Engineer: The target is the regulatory protein RecX from Taylorella: MEVNLKHKAISLLSRREHSAFELTSKLSRYTDNQDEIEETISYLQKVDLQSDLRFLEFFIRTHASKWGKSKIKQALKEHKLSEDILTNFDRYFDIDEYELAKSIWMSKFKGEKSSDIKTKSKQYRFLLSRGFTSEIIRKVID

The starting minibinder is: QRELLEKILEFLFKLLVKLSEKKDKNGSKYNPQVDSIKQAILKLYKLMYADEEEDEEDKKDDKKFFGGDSSDDEEEEEEEEEEEEE

This is the structural model for those sequences.
Amino acid sequence: MEVNLKHKAISLLSRREHSAFELTSKLSRYTDNQDEIEETISYLQKVDLQSDLRFLEFFIRTHASKWGKSKIKQALKEHKLSEDILTNFDRYFDIDEYELAKSIWMSKFKGEKSSDIKTKSKQYRFLLSRGFTSEIIRKVID
Amino acid sequence: QRELLEKILEFLFKLLVKLSEKKDKNGSKYNPQVDSIKQAILKLYKLMYADEEEDEEDKKDDKKFFGGDSSDDEEEEEEEEEEEEE
């Protein structure tokens, strides 16, 4: 009865920005008709209700408080953004990664510096998993 | 009832389409009202369908998108860590 792809897509977009890839994936749960999905996405892009560029800015803003550049870029790969869009990454990622990593480290480990190799390895792996470079991590832990 | 809101929404969509076409055909880069119309559409949509149950898969996708409860990649710490920070 309410099997209108436009309705579902706009409902999703009303909650947050979506990439065209993510929106396509969600709409595929409601139909196997790829032509109808493509028509829906094309319409939303034509009227600028869906934009991969706005999605990129939103994604970076959402994650830049907890992830380093590398992890954000890796997670963005799932969204199949074009290279033309991705060249805008550095425009929206303007964060001092050292200060971010230090803030996250202070929050997780209470600022506890240690000469113990196991403790340092644990802290190192944690920050690495958050997408910080080895150079930055060493500055924070050491 | 909802019928009036649906008519308003339909009008806003027709206006948005017309403004988008006019912008392309007239060489104008943008119409300042387009952003306001888009925001009105999204806000009206949210109000009209706020009482619809969210799809469980959508709730799950949003939790994953925003980082959830740390079950993303921190749990790759093995036995030595004892998963102490679950």

How does it sit?

Analyst: Every structure and binding effect here is a computer prediction, not a measurement. The binder's first two helices cover the target's His7, Ile10, Val47 and Leu49. Its acidic third helix faces the target's Lys8, Arg16, Lys26 and Arg29, while binder Phe65 and Phe66 settle around target Phe58. This design is our first reference.

Engineer: Hypothetically, would K38R and K46Y make it worse or better at binding?

Analyst: Far better, by prediction, and this becomes the reference. In helix 2, Arg38 keeps the lysine's salt bridge to target Asp48 and adds packing against target Arg54. Tyr46 lies against target Ser14 and Arg15, where lysine only grazed Ser14. Broader side chains may cover this surface better, but the pose also shifts, and neither change can take sole credit.

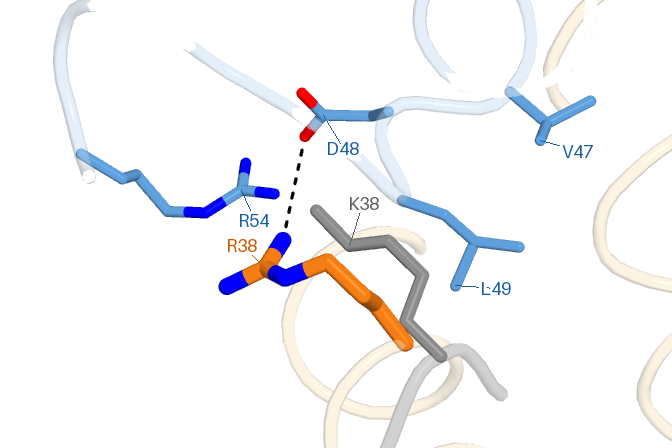
K38R beside target Asp48, Leu49 and Arg54, with the old side chain gray, the new one orange and the target's residues blue. Dashes in these pictures mark polar contacts in a single prediction; the text counts only contacts that most of the models share.

Engineer: Sort S20V with E53Y: stronger binder, weaker binder or no change?

Analyst: No change is predicted, so the reference stays. Valine in helix 1 meets target Val47, as serine did. Tyr53, ending helix 2, reaches target His7 where glutamate had no steady partner, but binder Glu52 loses its hydrogen bond to that histidine, perhaps an even trade.

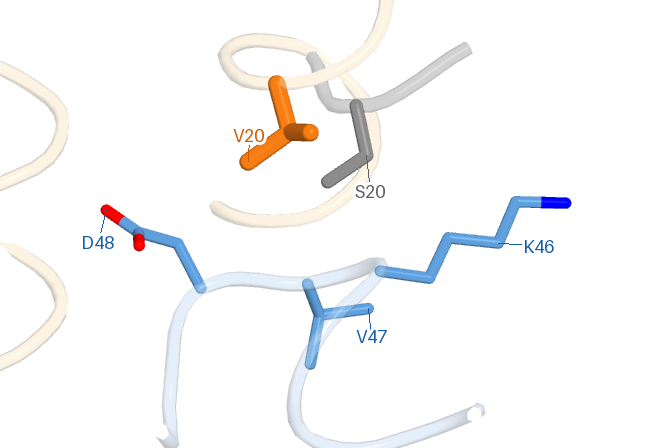
S20V near target Lys46, Val47 and Asp48.

Engineer: What happens to binding with E54I, D55T and D61E?

Analyst: Predicted binding increases, giving a new reference. In the loop, Ile54 trades a salt bridge to target Arg15 for packing across Ser11, Leu12 and Arg15, while Thr55 gives up a hydrogen bond to target Tyr30. The longer Glu61 in helix 3 pairs with target Lys26 as well as Arg29. Added burial and charge pairing plausibly outweigh the losses.

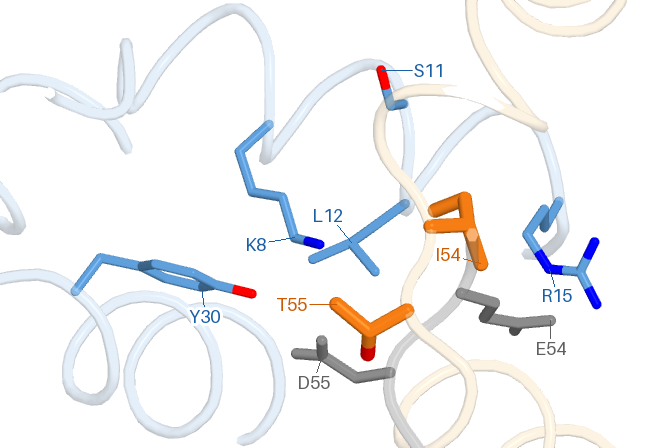
E54I and D55T with target Lys8, Ser11, Leu12, Arg15 and Tyr30.

Engineer: Will the target be bound less tightly after V17P, Y45F and E57K?

Analyst: Yes, far less tightly in the model, so we keep the reference. The pose shifts. Phe45 retains only target Ile10, losing tyrosine's hold on His7 and Ser11. Lys57 puts a like charge where glutamate paired with target Arg29. Pro17, only peripheral like the valine, could strain helix 1. The blame can't be apportioned.

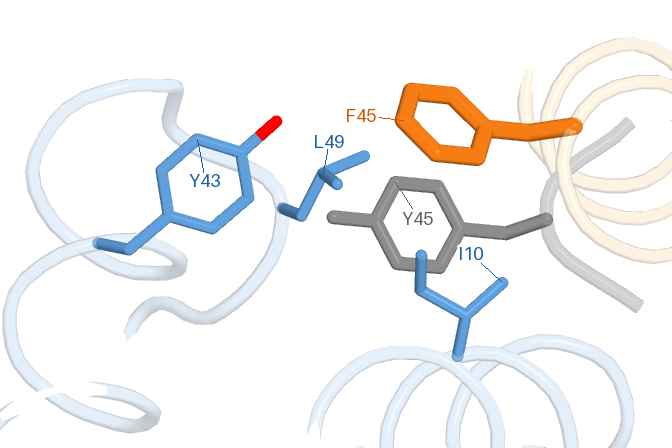
Y45F near target Ile10, Tyr43 and Leu49, with the old binder laid onto the new pose.

Engineer: Would Y45F with D69G be better or worse?

Analyst: Neither, by prediction, and the reference stands. Phe45 loses the hydrogen bond to target His7 but still covers His7, Ile10 and Ser11, suggesting the ring matters more than the hydroxyl. Gly69 drops the loop's contact with target Lys66 and Trp67 at no apparent cost.

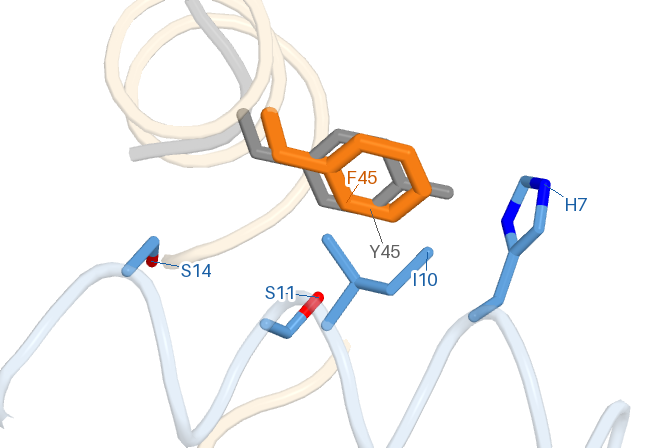
Y45F with target His7, Ile10, Ser11 and Ser14.

Engineer: Which bin takes F13H, E53D and E74M: stronger, weaker or unchanged?

Analyst: Unchanged, as computed, so none is kept. Binder His13 swaps packing on target Ile10 for a hydrogen bond to Tyr43. Asp53 keeps glutamate's hydrogen bond to target His7 and adds one to Ser11, but stops packing against His7. These may be balanced exchanges. Position 74 has no steady partner either way.

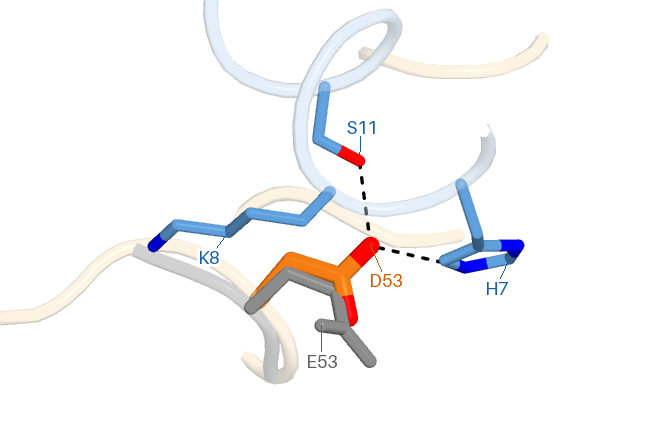
E53D with target His7, Lys8 and Ser11.

Engineer: Suppose F13Y, V17A and E75D go in. What happens to binding?

Analyst: It drops sharply in the prediction, and the reference stays. Tyr13 leaves target Ile10 for Val47 and Leu49, Ala17 loses valine's faint contacts, and Asp75 merely brushes target Lys122. Helix 2 also loses contact with target Ser11 and Ser14. The helices may sit less snugly, though leaving Ile10 cannot be the whole explanation, since His13 does that too.

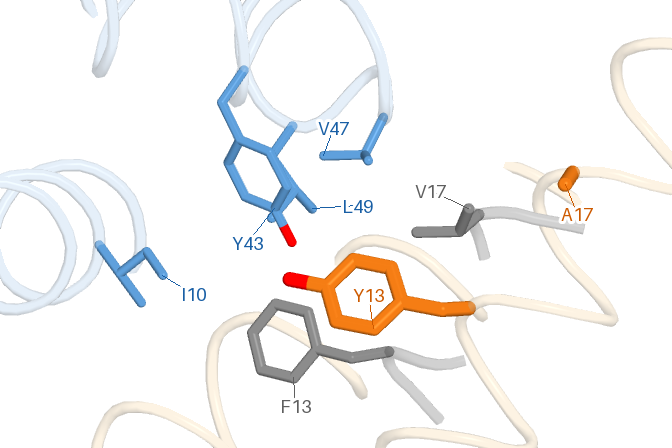
F13Y and V17A with target Ile10, Tyr43, Val47 and Leu49.

Engineer: Is the target held less tightly after I54V, E61V and D62A?

Analyst: Yes, less tightly by prediction, so these are dropped. The shorter Val54 loses target Ser11 and Leu12. Val61 cannot form salt bridges with target Lys26 and Arg29, nor Ala62 with Arg15 and Arg16, and the pose shifts. Lost packing and lost charge pairing could both contribute.

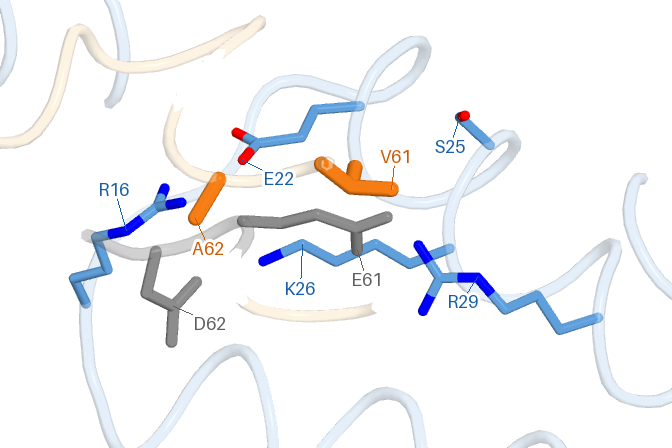
E61V and D62A near target Arg16, Glu22, Lys26 and Arg29, with the old binder laid onto the new pose.

Engineer: Would Y45K and F65Y help binding or hurt it?

Analyst: They are predicted to hurt it badly, and the reference holds. Lys45 still hydrogen-bonds to target His7 but no longer packs against it. Tyr65 loses target Phe55 and the backbone hydrogen bond to His63. A hydroxyl may fit that aromatic pocket poorly, or the missing ring at 45 may be responsible.

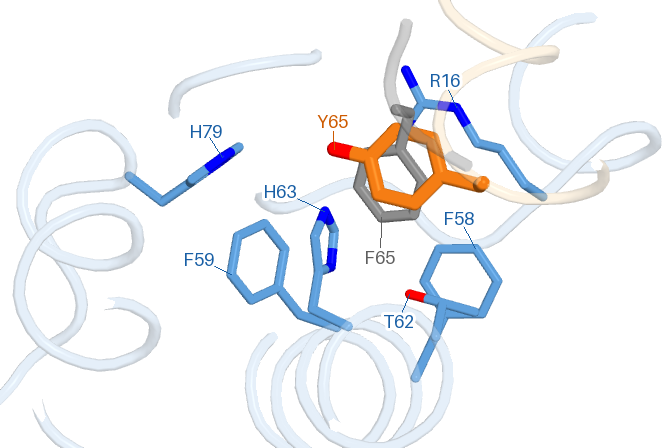
F65Y near target Arg16, Phe58, Phe59 and His63, with the old binder laid onto the new pose.

Engineer: Sort S20Y, R38Y and Y46E: stronger, weaker or no change?

Analyst: Much weaker, as predicted, leaving the reference in place. No reliable pose emerges, so the new contacts are unknown. Previously Ser20 met target Val47, Arg38 engaged target Glu17, Asp48 and Leu49, and Tyr46 covered target Ser14 and Arg15. Added bulk at 20, lost charge at 38 and the lost ring at 46 are all suspects.

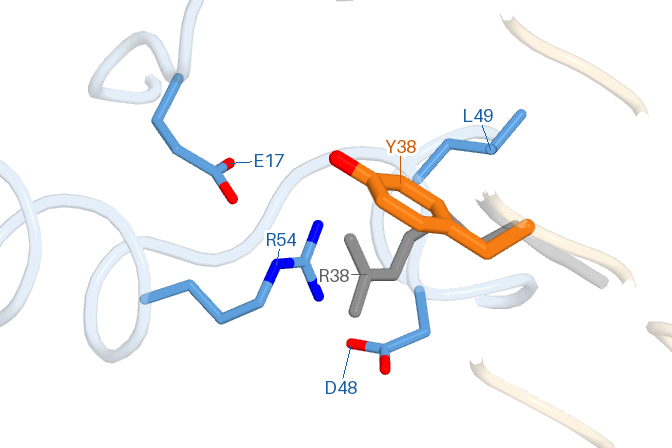
R38Y with target Glu17, Asp48, Leu49 and Arg54.

Engineer: What does binding do with S20V, E53Y and E57K?

Analyst: It increases in the model, and this becomes the reference. Tyr53 gives up glutamate's hydrogen bond to target His7 but spreads over Val3, Asn4, His7 and Lys8. Val20 stays on target Val47. Lys57 loses a salt bridge and rests against target Arg29 despite their like charges. The wider tyrosine contact may help, but S20V with E53Y was neutral earlier, so the newer loop or Lys57 may matter too.

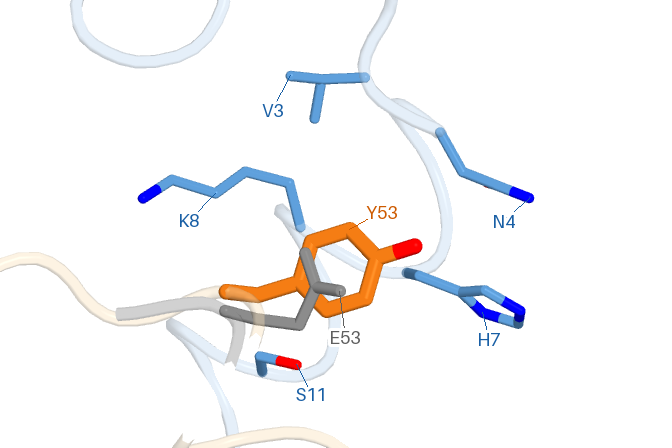
E53Y with target Val3, Asn4, His7, Lys8 and Ser11.

Engineer: Will Y49H, Y53E and F65L loosen the hold on the target?

Analyst: Yes, greatly, according to the prediction, so none carries forward. His49 still meets target His7, but Glu53 touches only target Ser11. Leu65 keeps its backbone hydrogen bond while losing the packing on target Arg16, Phe55, Phe58 and Phe59. Earlier references manage with Glu53, which points toward the vacated pocket without proving it.

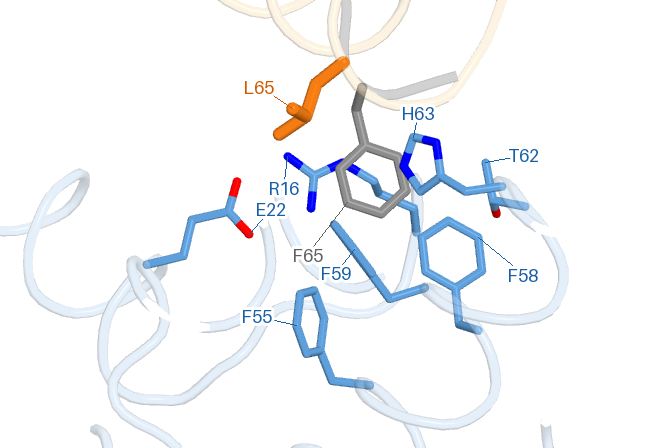
F65L with target Arg16, Phe55, Phe58, Phe59 and His63.

Engineer: Hypothetically, are Y49F and G68A better or worse for binding?

Analyst: Neither, in the model, and the reference is unchanged. Phe49 lies against target His7 just as tyrosine does, so the hydroxyl seems dispensable. Loop position 68 has no lasting contact before or after.

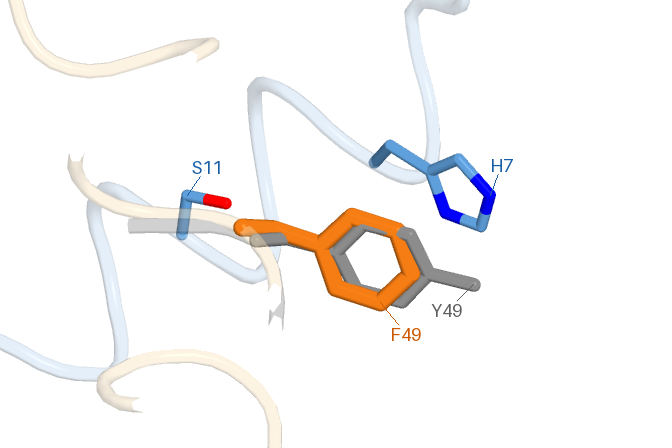
Y49F with target His7 and Ser11.

Engineer: Where do V17P, Q39D and L47I fall: stronger, weaker or level?

Analyst: Level, by prediction, so we retain the reference. Pro17 sits more closely against target Val47, while binder Phe13 loses target Leu49. Binder positions 39 and 47 make no steady contact with either side chain. Proline is apparently tolerable here.

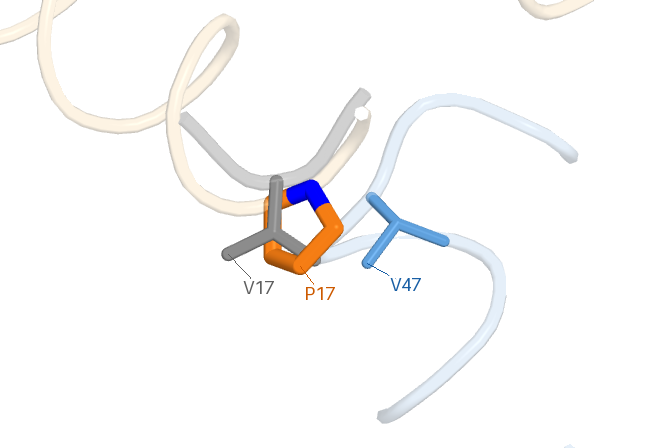
V17P beside target Val47.

Engineer: And what happens on introducing Y45F, Y49F and G68A?

Analyst: Computed binding stays put, as does the reference. Both rings remain on target His7, and Phe45 loses its hydrogen bond but keeps target Ile10 and adds Ser11. Ala68 finds no partner. Packing seems sufficient without either hydroxyl.

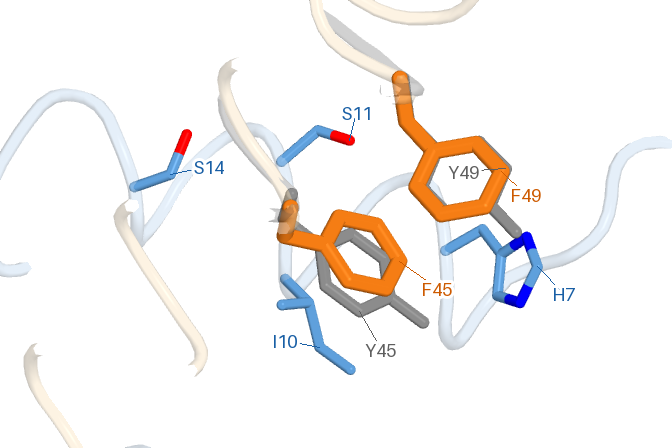
Y45F and Y49F with target His7, Ile10, Ser11 and Ser14.

Engineer: Is the target bound less tightly after V17P, Y45F and S71D?

Analyst: No, about equally tightly in the prediction, and the reference stays. Pro17 meets target Val47, Phe45 keeps target His7 and Ile10 without the hydrogen bond, and position 71 remains free. This design contains V17P, Y45F and E57K, the trio that fared so poorly before, so their effect seems to depend on the surrounding sequence.

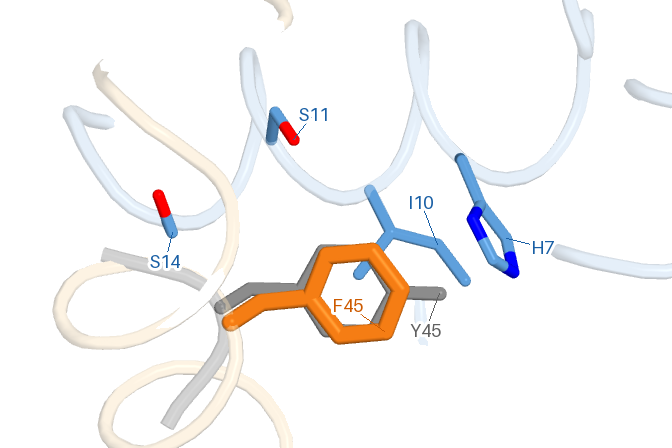
Y45F beside target His7, Ile10, Ser11 and Ser14.

Engineer: Would L16R with Y53H make it a worse binder or a better one?

Analyst: Far worse, as modelled, so both are discarded. Binder Arg16 abandons leucine's packing on target Val47 and Leu49. It pairs with target Asp48, which binder Arg38 loses, and approaches the like-charged target Arg54. His53 keeps target His7 and Lys8 but loses Val3 and Asn4. The new salt bridge probably just replaces an existing one while packing suffers.

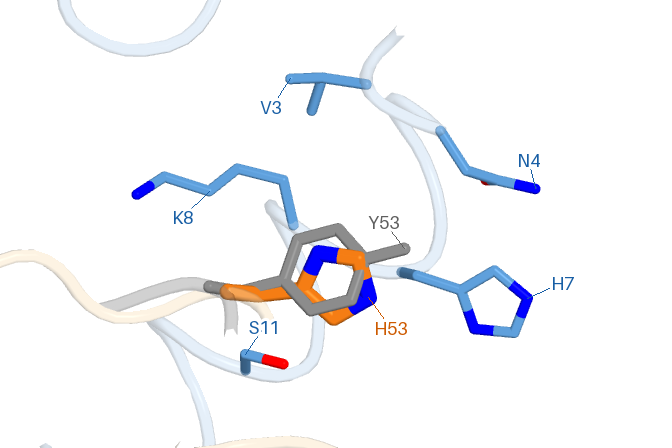
Y53H with target Val3, Asn4, His7, Lys8 and Ser11.

Engineer: Sort Y45F, Y49F and S71D: stronger, weaker or no change?

Analyst: No change is predicted, and the reference remains. The phenylalanines preserve the tyrosines' packing around target His7, minus the hydrogen bond from 45. Binder Asp71 gains a salt bridge to target Lys71 without evident benefit, perhaps because the loop is flexible and exposed.

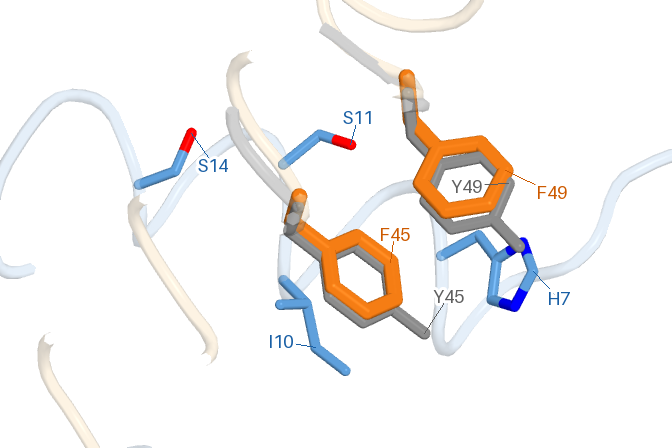
Y45F and Y49F beside target His7, Ile10, Ser11 and Ser14.

Engineer: Which design comes out best overall?

Analyst: The one from trial 11, carrying S20V, K38R, K46Y, E53Y, E54I, D55T, E57K and D61E. It has a confident modelled interface and is predicted to bind far better than the start: QRELLEKILEFLFKLLVKLVEKKDKNGSKYNPQVDSIRQAILKLYYLMYADEYITEKDKKEDKKFFGGDSSDDEEEEEEEEEEEEE

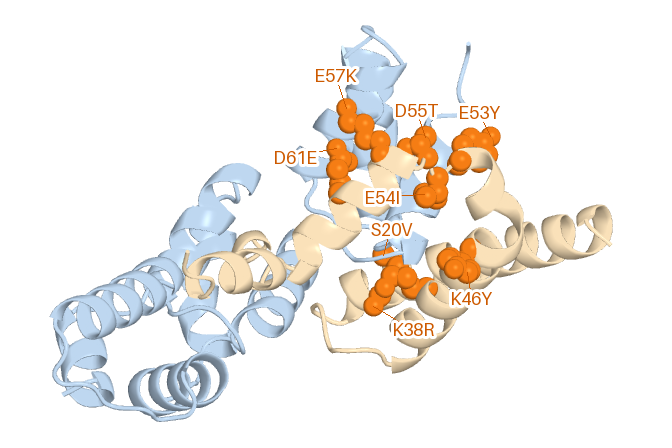
The whole final complex, target pale blue and binder pale orange, with side chains that differ from the start as orange spheres.

Engineer: So what does this target want from a binder?

Analyst: The predictions favor broad packing along its first helix: aromatic rings at binder positions 45, 46, 49 and 53, and isoleucine at 54. The hydroxyls at 45 and 49 look optional. They favor binder Leu16 against target Val47 and Leu49, a small residue at 20, and Arg38 beside target Asp48. In helix 3, they favor acids at 58, 61 and 62 facing the target's lysines and arginines, with Phe65 and Phe66 at its aromatic patch.

Changes came in groups, so the warnings are inferences: avoid positive charge at 16 or 45, tyrosine at 13, replacing Phe65 or Arg38, and stripping the acids at 61 and 62. The changes tried at 68, 69, 71 and 74 offer no predicted gain.